Interviewer: The target is a CHY-type domain-containing protein, or possibly one domain of it: MPTIQGFPIDDETRCIHYQQEIDVVAIQFACCGQFYPCYKCHAESVGHEIKTWPKSEFGANAIYCGKCRKTMAISDYLEKGECTHCGTRFNPGCARHYHIYFDV

The starting minibinder is: GPDDREIDRIARQVERLMDRLEEGDDELFDRIMRLLRRAARVNFRRSDRFLDRIMRRVYLRVKAPGGSRSAERWLRRLQDYHRRNFQDYK

Predicted structure:
């Protein structure tokens, strides 16, 4: 079970920036290998620029579900926008930010 | 530019008020909120990053030993403001 860095406010990875009921995703960052609830948490925690995951690495289990505490592949996250283990839906607005984390 | 100088002045003022902000001083926090709203009118992108920094400062008070009931209220106000005025998704 990965340690979630940044500024989480609960055990389901809601953070100081995003606290809707469905804001339960956390992302492993390609640049440092650490899990953060969001890009803002990462930016406030580190001194380096974000590096996106290349398409060749979309099989990586870089998506953490705060509901069931399991990780899932980037490719499944981009396709479904929900947890492959427990079925919880993630915030659908996050699709507008996929380019921040992944090479899409 | 002129907008960069203005937001820098607002940011310095907010940081000074934050340094003086004590438990229960909701009036001073209201003043901080008004300045944060002004910053957003001056430069929206820079104000978003500045708001993130202020939220982090208040969050650290919530997490400090002994906690802070005022910081909990202030963090909720900042979070509500962020959600309504900036992109509301990870």
């Amino acid at each position: 079970m990965p340690t979630i860095q940044g500024f989480p406010i609960d055990d389901e990875t809601r953070c100081i920036h995003y606290q809707q009921e469905i804001d339960v995703v956390a992302i492993q960052f390609a640049c440092c290998g650490q899990f953060y609830p969001c890009y803002k948490c990462h930016a406030e925690s580190v001194g380096h620029e974000i590096k996106t995951w290349p398409k060749s690495e979309f099989g990586a289990n870089a998506i953490y579900c705060g509901k069931c505490r399991k990780t899932m592949a980037i490719s499944d996250y981009l396709e479904k926008g929900e947890c492959t283990h427990c079925g919880t839906r993630f915030n659908p607005g996050c699709a507008r930010h996929y380019h921040i984390y992944f090479d899409v | 530019g002129p907008d960069d100088r203005e937001i820098d002045r607002i940011a310095r003022q907010v940081e000074r008020l934050m340094d003086r902000l004590e438990e229960g001083d909701d009036e001073l926090f209201d003043r901080i909120m008004r300045l944060l709203r002004r910053a957003a009118r001056v430069n929206f992108r820079r104000s978003d990053r500045f708001l993130d920094r202020i939220m982090r400062r208040v969050y650290l008070r919530v997490k400090a030993p002994g906690g802070s009931r005022s910081a909990e209220r202030w963090l909720r106000r900042l979070q509500d403001y962020h959600r309504r005025n900036f992109q509301d998704y990870k």

Designer: Every structure and outcome here reflects how a prediction model sees the interface, and none comes from a laboratory measurement.

Interviewer: What happens with Y89→Q, in the binder's C-terminal tail?

Designer: Predicted binding is weaker. The tyrosine lies against the target's G93, C94, R96 and H97. Glutamine keeps the backbone hydrogen bonds to Y18 and H97 and adds a bond to R96, but packs only against G93. The broad ring probably covers this surface better.

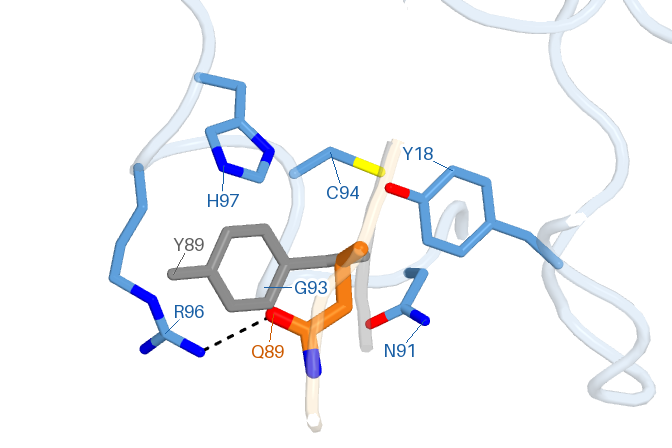
Y89→Q beside the target's G93, C94, R96 and H97, with the old side chain gray, the new one orange and target residues blue. In every panel, a dashed line is a polar contact in that particular model; the text goes by what most predictions agree on, which may be fewer bonds.

Interviewer: And M55→K, in the binder's third helix?

Designer: That variant is inferior by the score. Methionine only grazes the target's I16 and H17, while lysine rests on I16 and bonds to its backbone. However, binder Q79 loses its own bond to that backbone, and binder D48 its salt bridge to target K40. The new contact seems to come at the expense of existing ones.

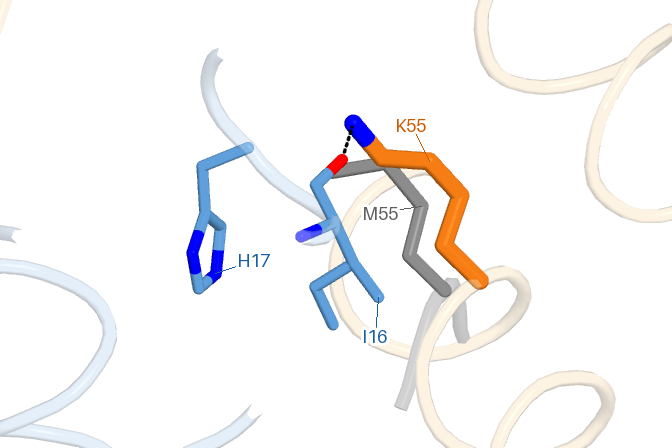
M55→K with the target's I16 and H17.

Interviewer: What about K90→R, at the tip of the tail?

Designer: Predicted binding is about the same. Lysine reaches among the target's Y18, D23, P37 and C38, donating hydrogen bonds to the backbone of T13, D23, V25 and P37. Arginine, also a positively charged donor, reproduces these and touches C94 too.

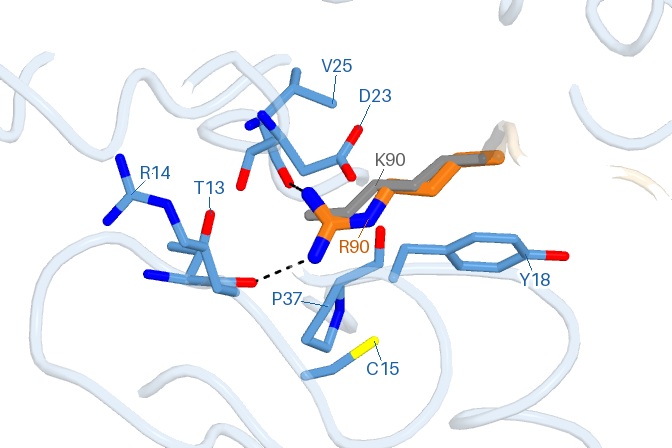
K90→R among the target's T13, Y18, D23, V25 and P37.

Interviewer: How does D52→Q fare in the third helix?

Designer: It is far inferior by the score. Aspartate sits against the target's H17 and K40, forming a salt bridge with K40. Glutamine loses the bridge, keeps the packing and extends to E44. Those changes alone don't establish why the drop is so large.

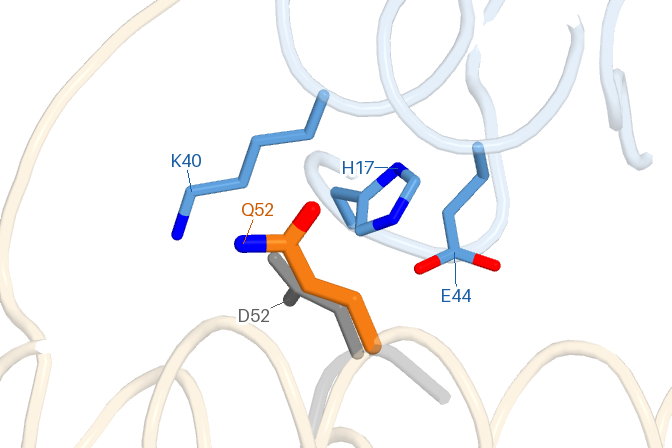
D52→Q near the target's H17, K40 and E44.

Interviewer: Suppose the tail takes Y89→E?

Designer: Predicted binding becomes much weaker. Glutamate forms a salt bridge with the target's R96 but gives up the ring's packing on C94, R96 and H97. Binder H82 also loses its bond to the backbone of target H17. Charge pairing appears to be a poor substitute for aromatic coverage.

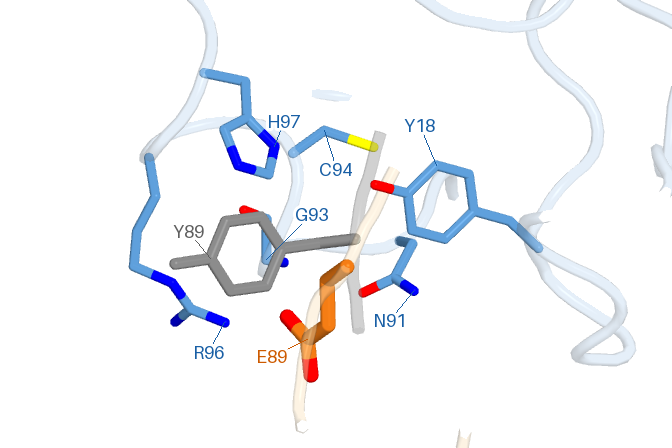
Y89→E beside the target's G93, C94, R96 and H97.

Interviewer: What does R56→M do in the third helix?

Designer: The score is essentially unchanged. Arginine leans on the target's F7 and pairs with E44, and methionine retains just the F7 contact. That suggests the salt bridge is dispensable when a long side chain still meets the ring.

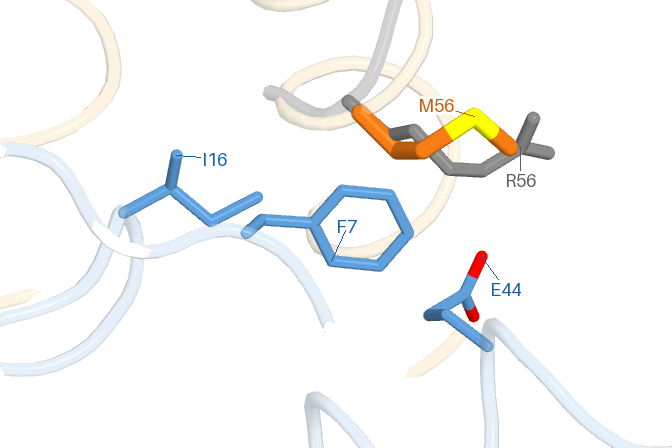
R56→M with the target's F7, I16 and E44.

Interviewer: And M55→I?

Designer: Much weaker binding is predicted. Isoleucine packs against the target's I16, but binder D48 and D52 lose contacts with target K40, and binder H82 loses its bond to the H17 backbone. Branching so close to the main chain may nudge the helix out of position.

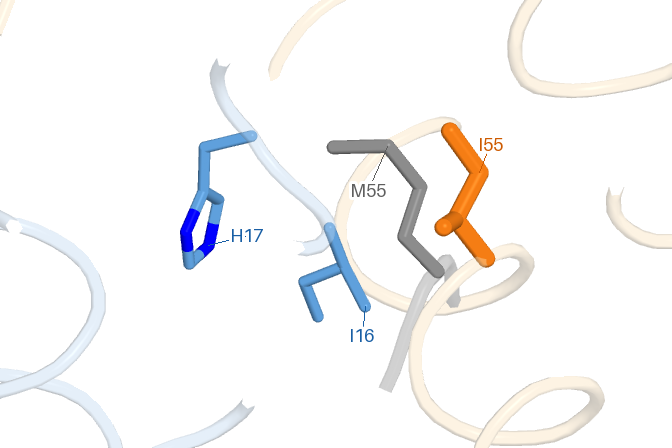
M55→I against the target's I16 and H17.

Interviewer: What comes of Q87→R, in the tail?

Designer: By the score, it is inferior to the parent sequence. Glutamine touches and hydrogen-bonds to the target's H97, whereas arginine finds no lasting partner. In the binder's fourth helix, Q79 and H82 also lose their bonds to target I16, H17 and K40, so the cost may come from that wider disturbance.

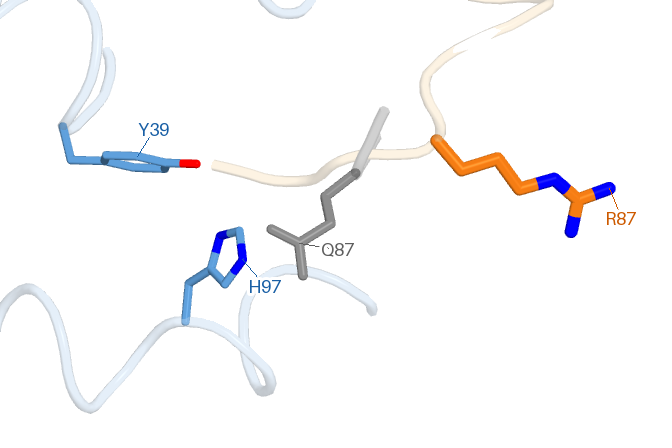
Q87→R near the target's Y39 and H97.

Interviewer: How about Y59→E, in the third helix?

Designer: Predicted binding is far weaker, and the variant has no reliable placement on the target. Tyrosine covers the target's F7, I9 and I16 while bonding to the backbone of P8. A shorter, charged side chain presumably suits this hydrophobic patch poorly, though its contacts are unknown.

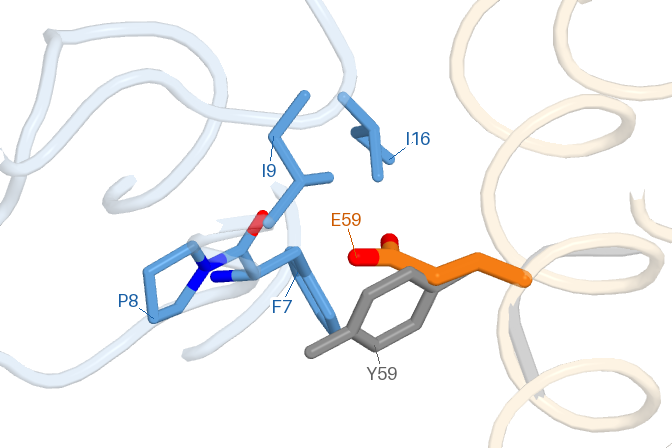
Y59→E laid onto the earlier design's pose, with the target's F7, P8, I9 and I16.

Interviewer: What is the result of D88→G, in the tail?

Designer: Predicted binding is stronger, and this becomes the parent sequence. Aspartate bonds to the target's Q20 and N91 but holds a negative charge near the target's D23. Glycine keeps only a backbone bond to Q20. Relief from repulsion probably outweighs the lost bonds, and flexibility may help the tail settle.

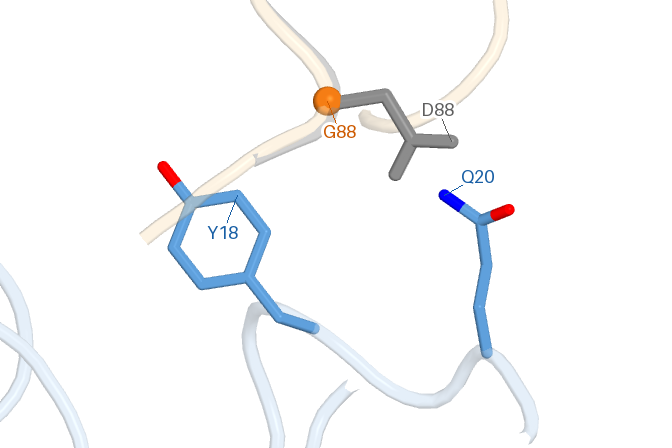
D88→G beside the target's Y18 and Q20.

Interviewer: With G88 in place, what does K90→M do?

Designer: The variant is far inferior by the score. Methionine fits into the pocket, even adding packing on the target's V25, I27, C94 and Y101. Yet it cannot donate lysine's hydrogen bonds to the backbone of T13, D23, V25 and P37. Those carbonyls likely need a polar, positive partner.

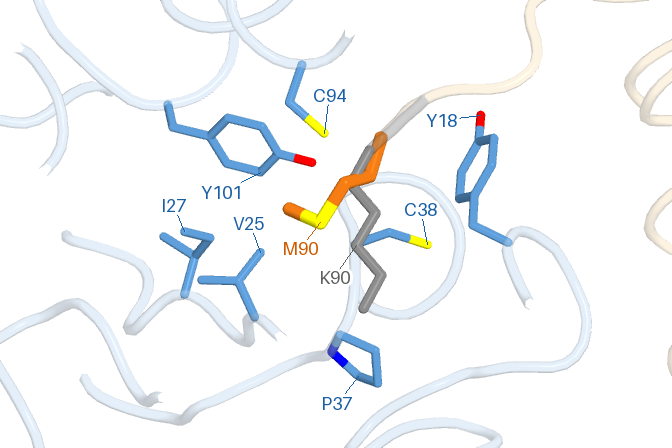
K90→M among the target's Y18, V25, I27, P37, C38, C94 and Y101.

Interviewer: And K90→R on this parent sequence?

Designer: Here predicted binding is weaker. Arginine preserves lysine's contacts, and its backbone gains a bond to the target's Y101, so the contacts don't account for the decline. A swap that is neutral in one background can carry a cost in another.

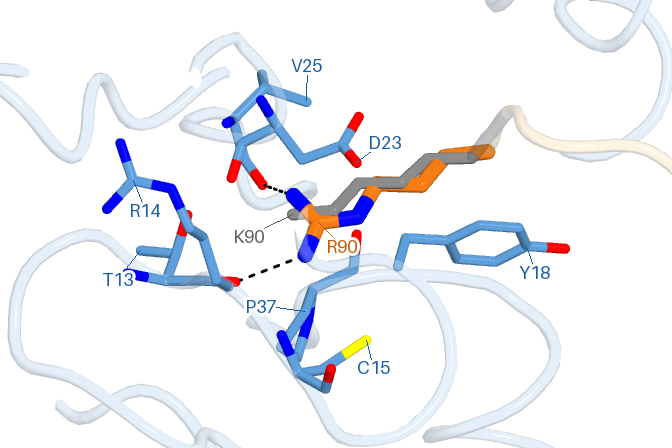
K90→R in the G88 binder, with the target's T13, Y18, D23, V25 and P37.

Interviewer: What about D52→I?

Designer: It comes out roughly level by the score. Isoleucine keeps aspartate's packing on the target's H17, K40 and E44 without the salt bridge, while binder M55 settles against target I16 and H17. The bridge seems replaceable, so losing it is unlikely to be glutamine's whole problem.

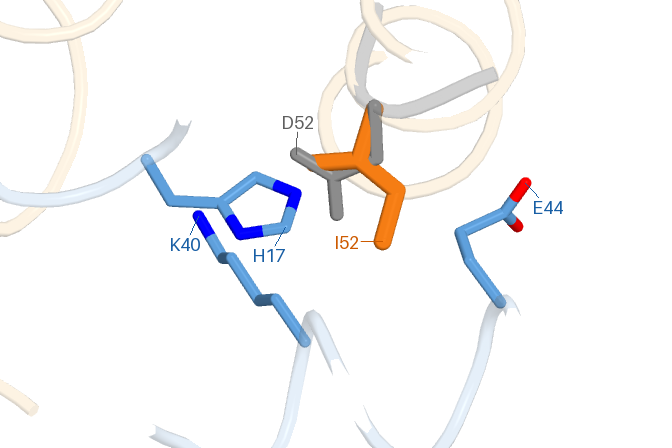
D52→I near the target's H17, K40 and E44.

Interviewer: How does Q79→M turn out, in the fourth helix?

Designer: It is superior by the score, so M79 joins G88 in the parent sequence. Glutamine bonds to the backbone of the target's I16 and touches Q19. Methionine trades that bond for packing on I9 and I16, still touching Q19, and binder L75 now meets I16 as well. Fuller coverage of the hydrophobic patch plausibly outweighs this loss and binder Q87's release of target H97.

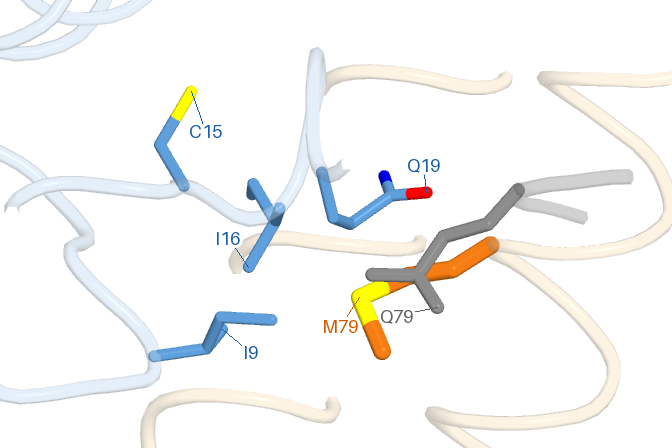
Q79→M with the target's I9, I16 and Q19.

Interviewer: What follows from Y89→D?

Designer: Predicted binding is much weaker. Aspartate hydrogen-bonds to the target's N91 and forms a salt bridge with R96, but of tyrosine's packing partners it keeps only G93 and C94. As with glutamine and glutamate, new polar bonds apparently fail to make up for the ring.

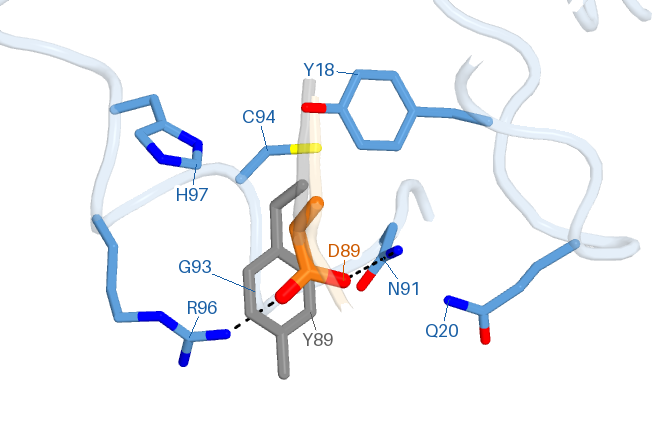
Y89→D beside the target's N91, G93, C94, R96 and H97.

Interviewer: And D52→S?

Designer: Stronger binding is predicted, and S52 is carried forward. In this parent sequence, aspartate pairs with the target's K40 but also lies near the negative E44. Serine drops the charge, hydrogen-bonds to H17 and touches E44, while binder M55 closes onto target I16 and H17. Since glutamine and isoleucine are neutral too, serine's small size and its bond to H17 are likelier explanations than charge removal alone.

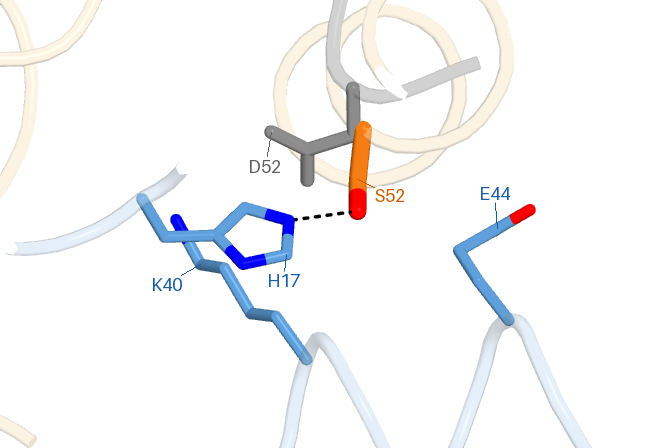
D52→S near the target's H17, K40 and E44.

Interviewer: What does Q87→F change?

Designer: Predicted binding hardly moves. Glutamine, which again hydrogen-bonds to the target's H97 in this parent sequence, gives way to a ring that just brushes Y18 and H97. That bond seems to matter little, which fits the idea that arginine's cost lies elsewhere.

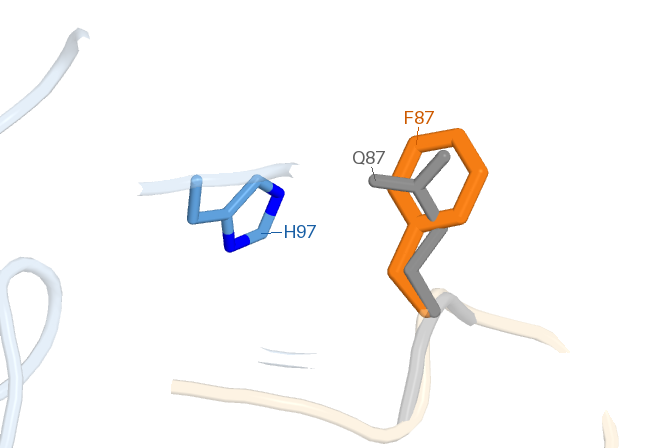
Q87→F beside the target's H97.

Interviewer: How about M55→L?

Designer: The score stays about even. Methionine now rests on the target's I16 and H17, and leucine keeps only I16. Unlike lysine and isoleucine, it leaves the surrounding contacts intact, perhaps because it is uncharged and branches farther from the backbone.

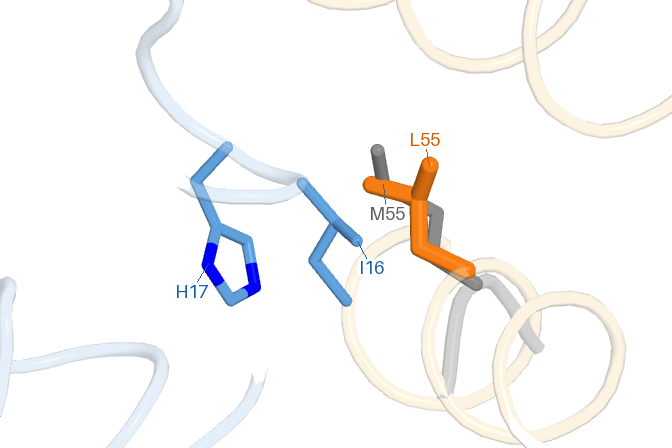
M55→L against the target's I16 and H17.

Interviewer: And K90→R, now alongside S52, M79 and G88?

Designer: It is inferior by the score. Arginine retains lysine's contacts and adds hydrogen bonds with the target's Y18 and Y101. Its bulkier tip may fit less comfortably, but the contacts show no clear cause.

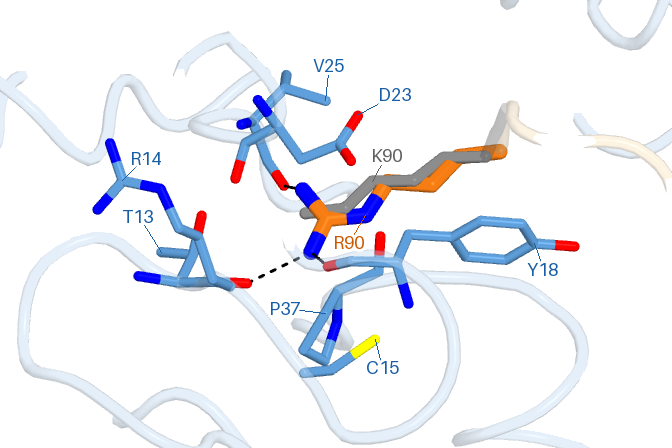
K90→R in the S52, M79 and G88 binder, with the target's T13, Y18, D23, V25 and P37.

Interviewer: Which design is best overall?

Designer: The one combining D52→S, Q79→M and D88→G. It is far superior to the start by the score, and its interface is predicted with confidence.

Its sequence is: GPDDREIDRIARQVERLMDRLEEGDDELFDRIMRLLRRAARVNFRRSDRFLSRIMRRVYLRVKAPGGSRSAERWLRRLMDYHRRNFQGYK

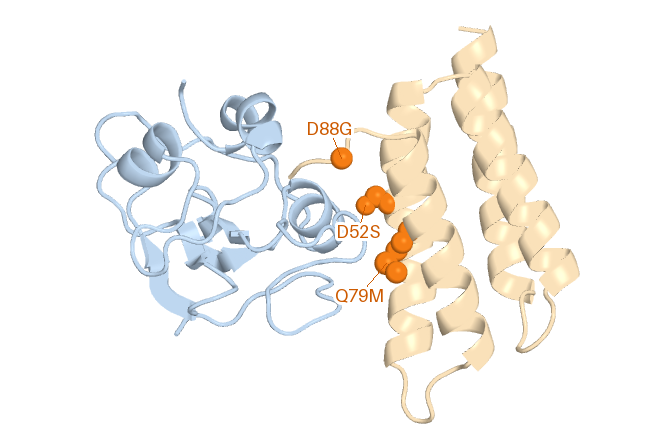
The whole final complex, with the target pale blue, the binder pale orange and the side chains that differ from the start as orange spheres.

Interviewer: So what does this target want from a binder?

Designer: The predictions favor hydrophobic coverage of the target's F7, I9 and I16, supplied by binder Y59 and M79 with help from L75. Binder position 55 accepts methionine or leucine, and position 56 arginine or methionine. Near target H17 and E44, they favor a small hydrogen-bonding residue, serine, at binder position 52. Binder D48 and H82 hold target K40, with H82 also meeting H17 and Y18, though neither is varied here.

In the binder's tail, they favor glycine at 88, an aromatic ring at 89 over the target's G93, C94, R96 and H97, and lysine at 90 to bond with the backbone of target T13, D23, V25 and P37. Position 87 tolerates glutamine or phenylalanine.

The binder choices they disfavor are aspartate at 88 near target D23, glutamate at 59, acids or glutamine at 89, glutamine at 52, lysine or isoleucine at 55, and arginine at 87. At 90, methionine is predicted to be very costly, and arginine at best matches lysine.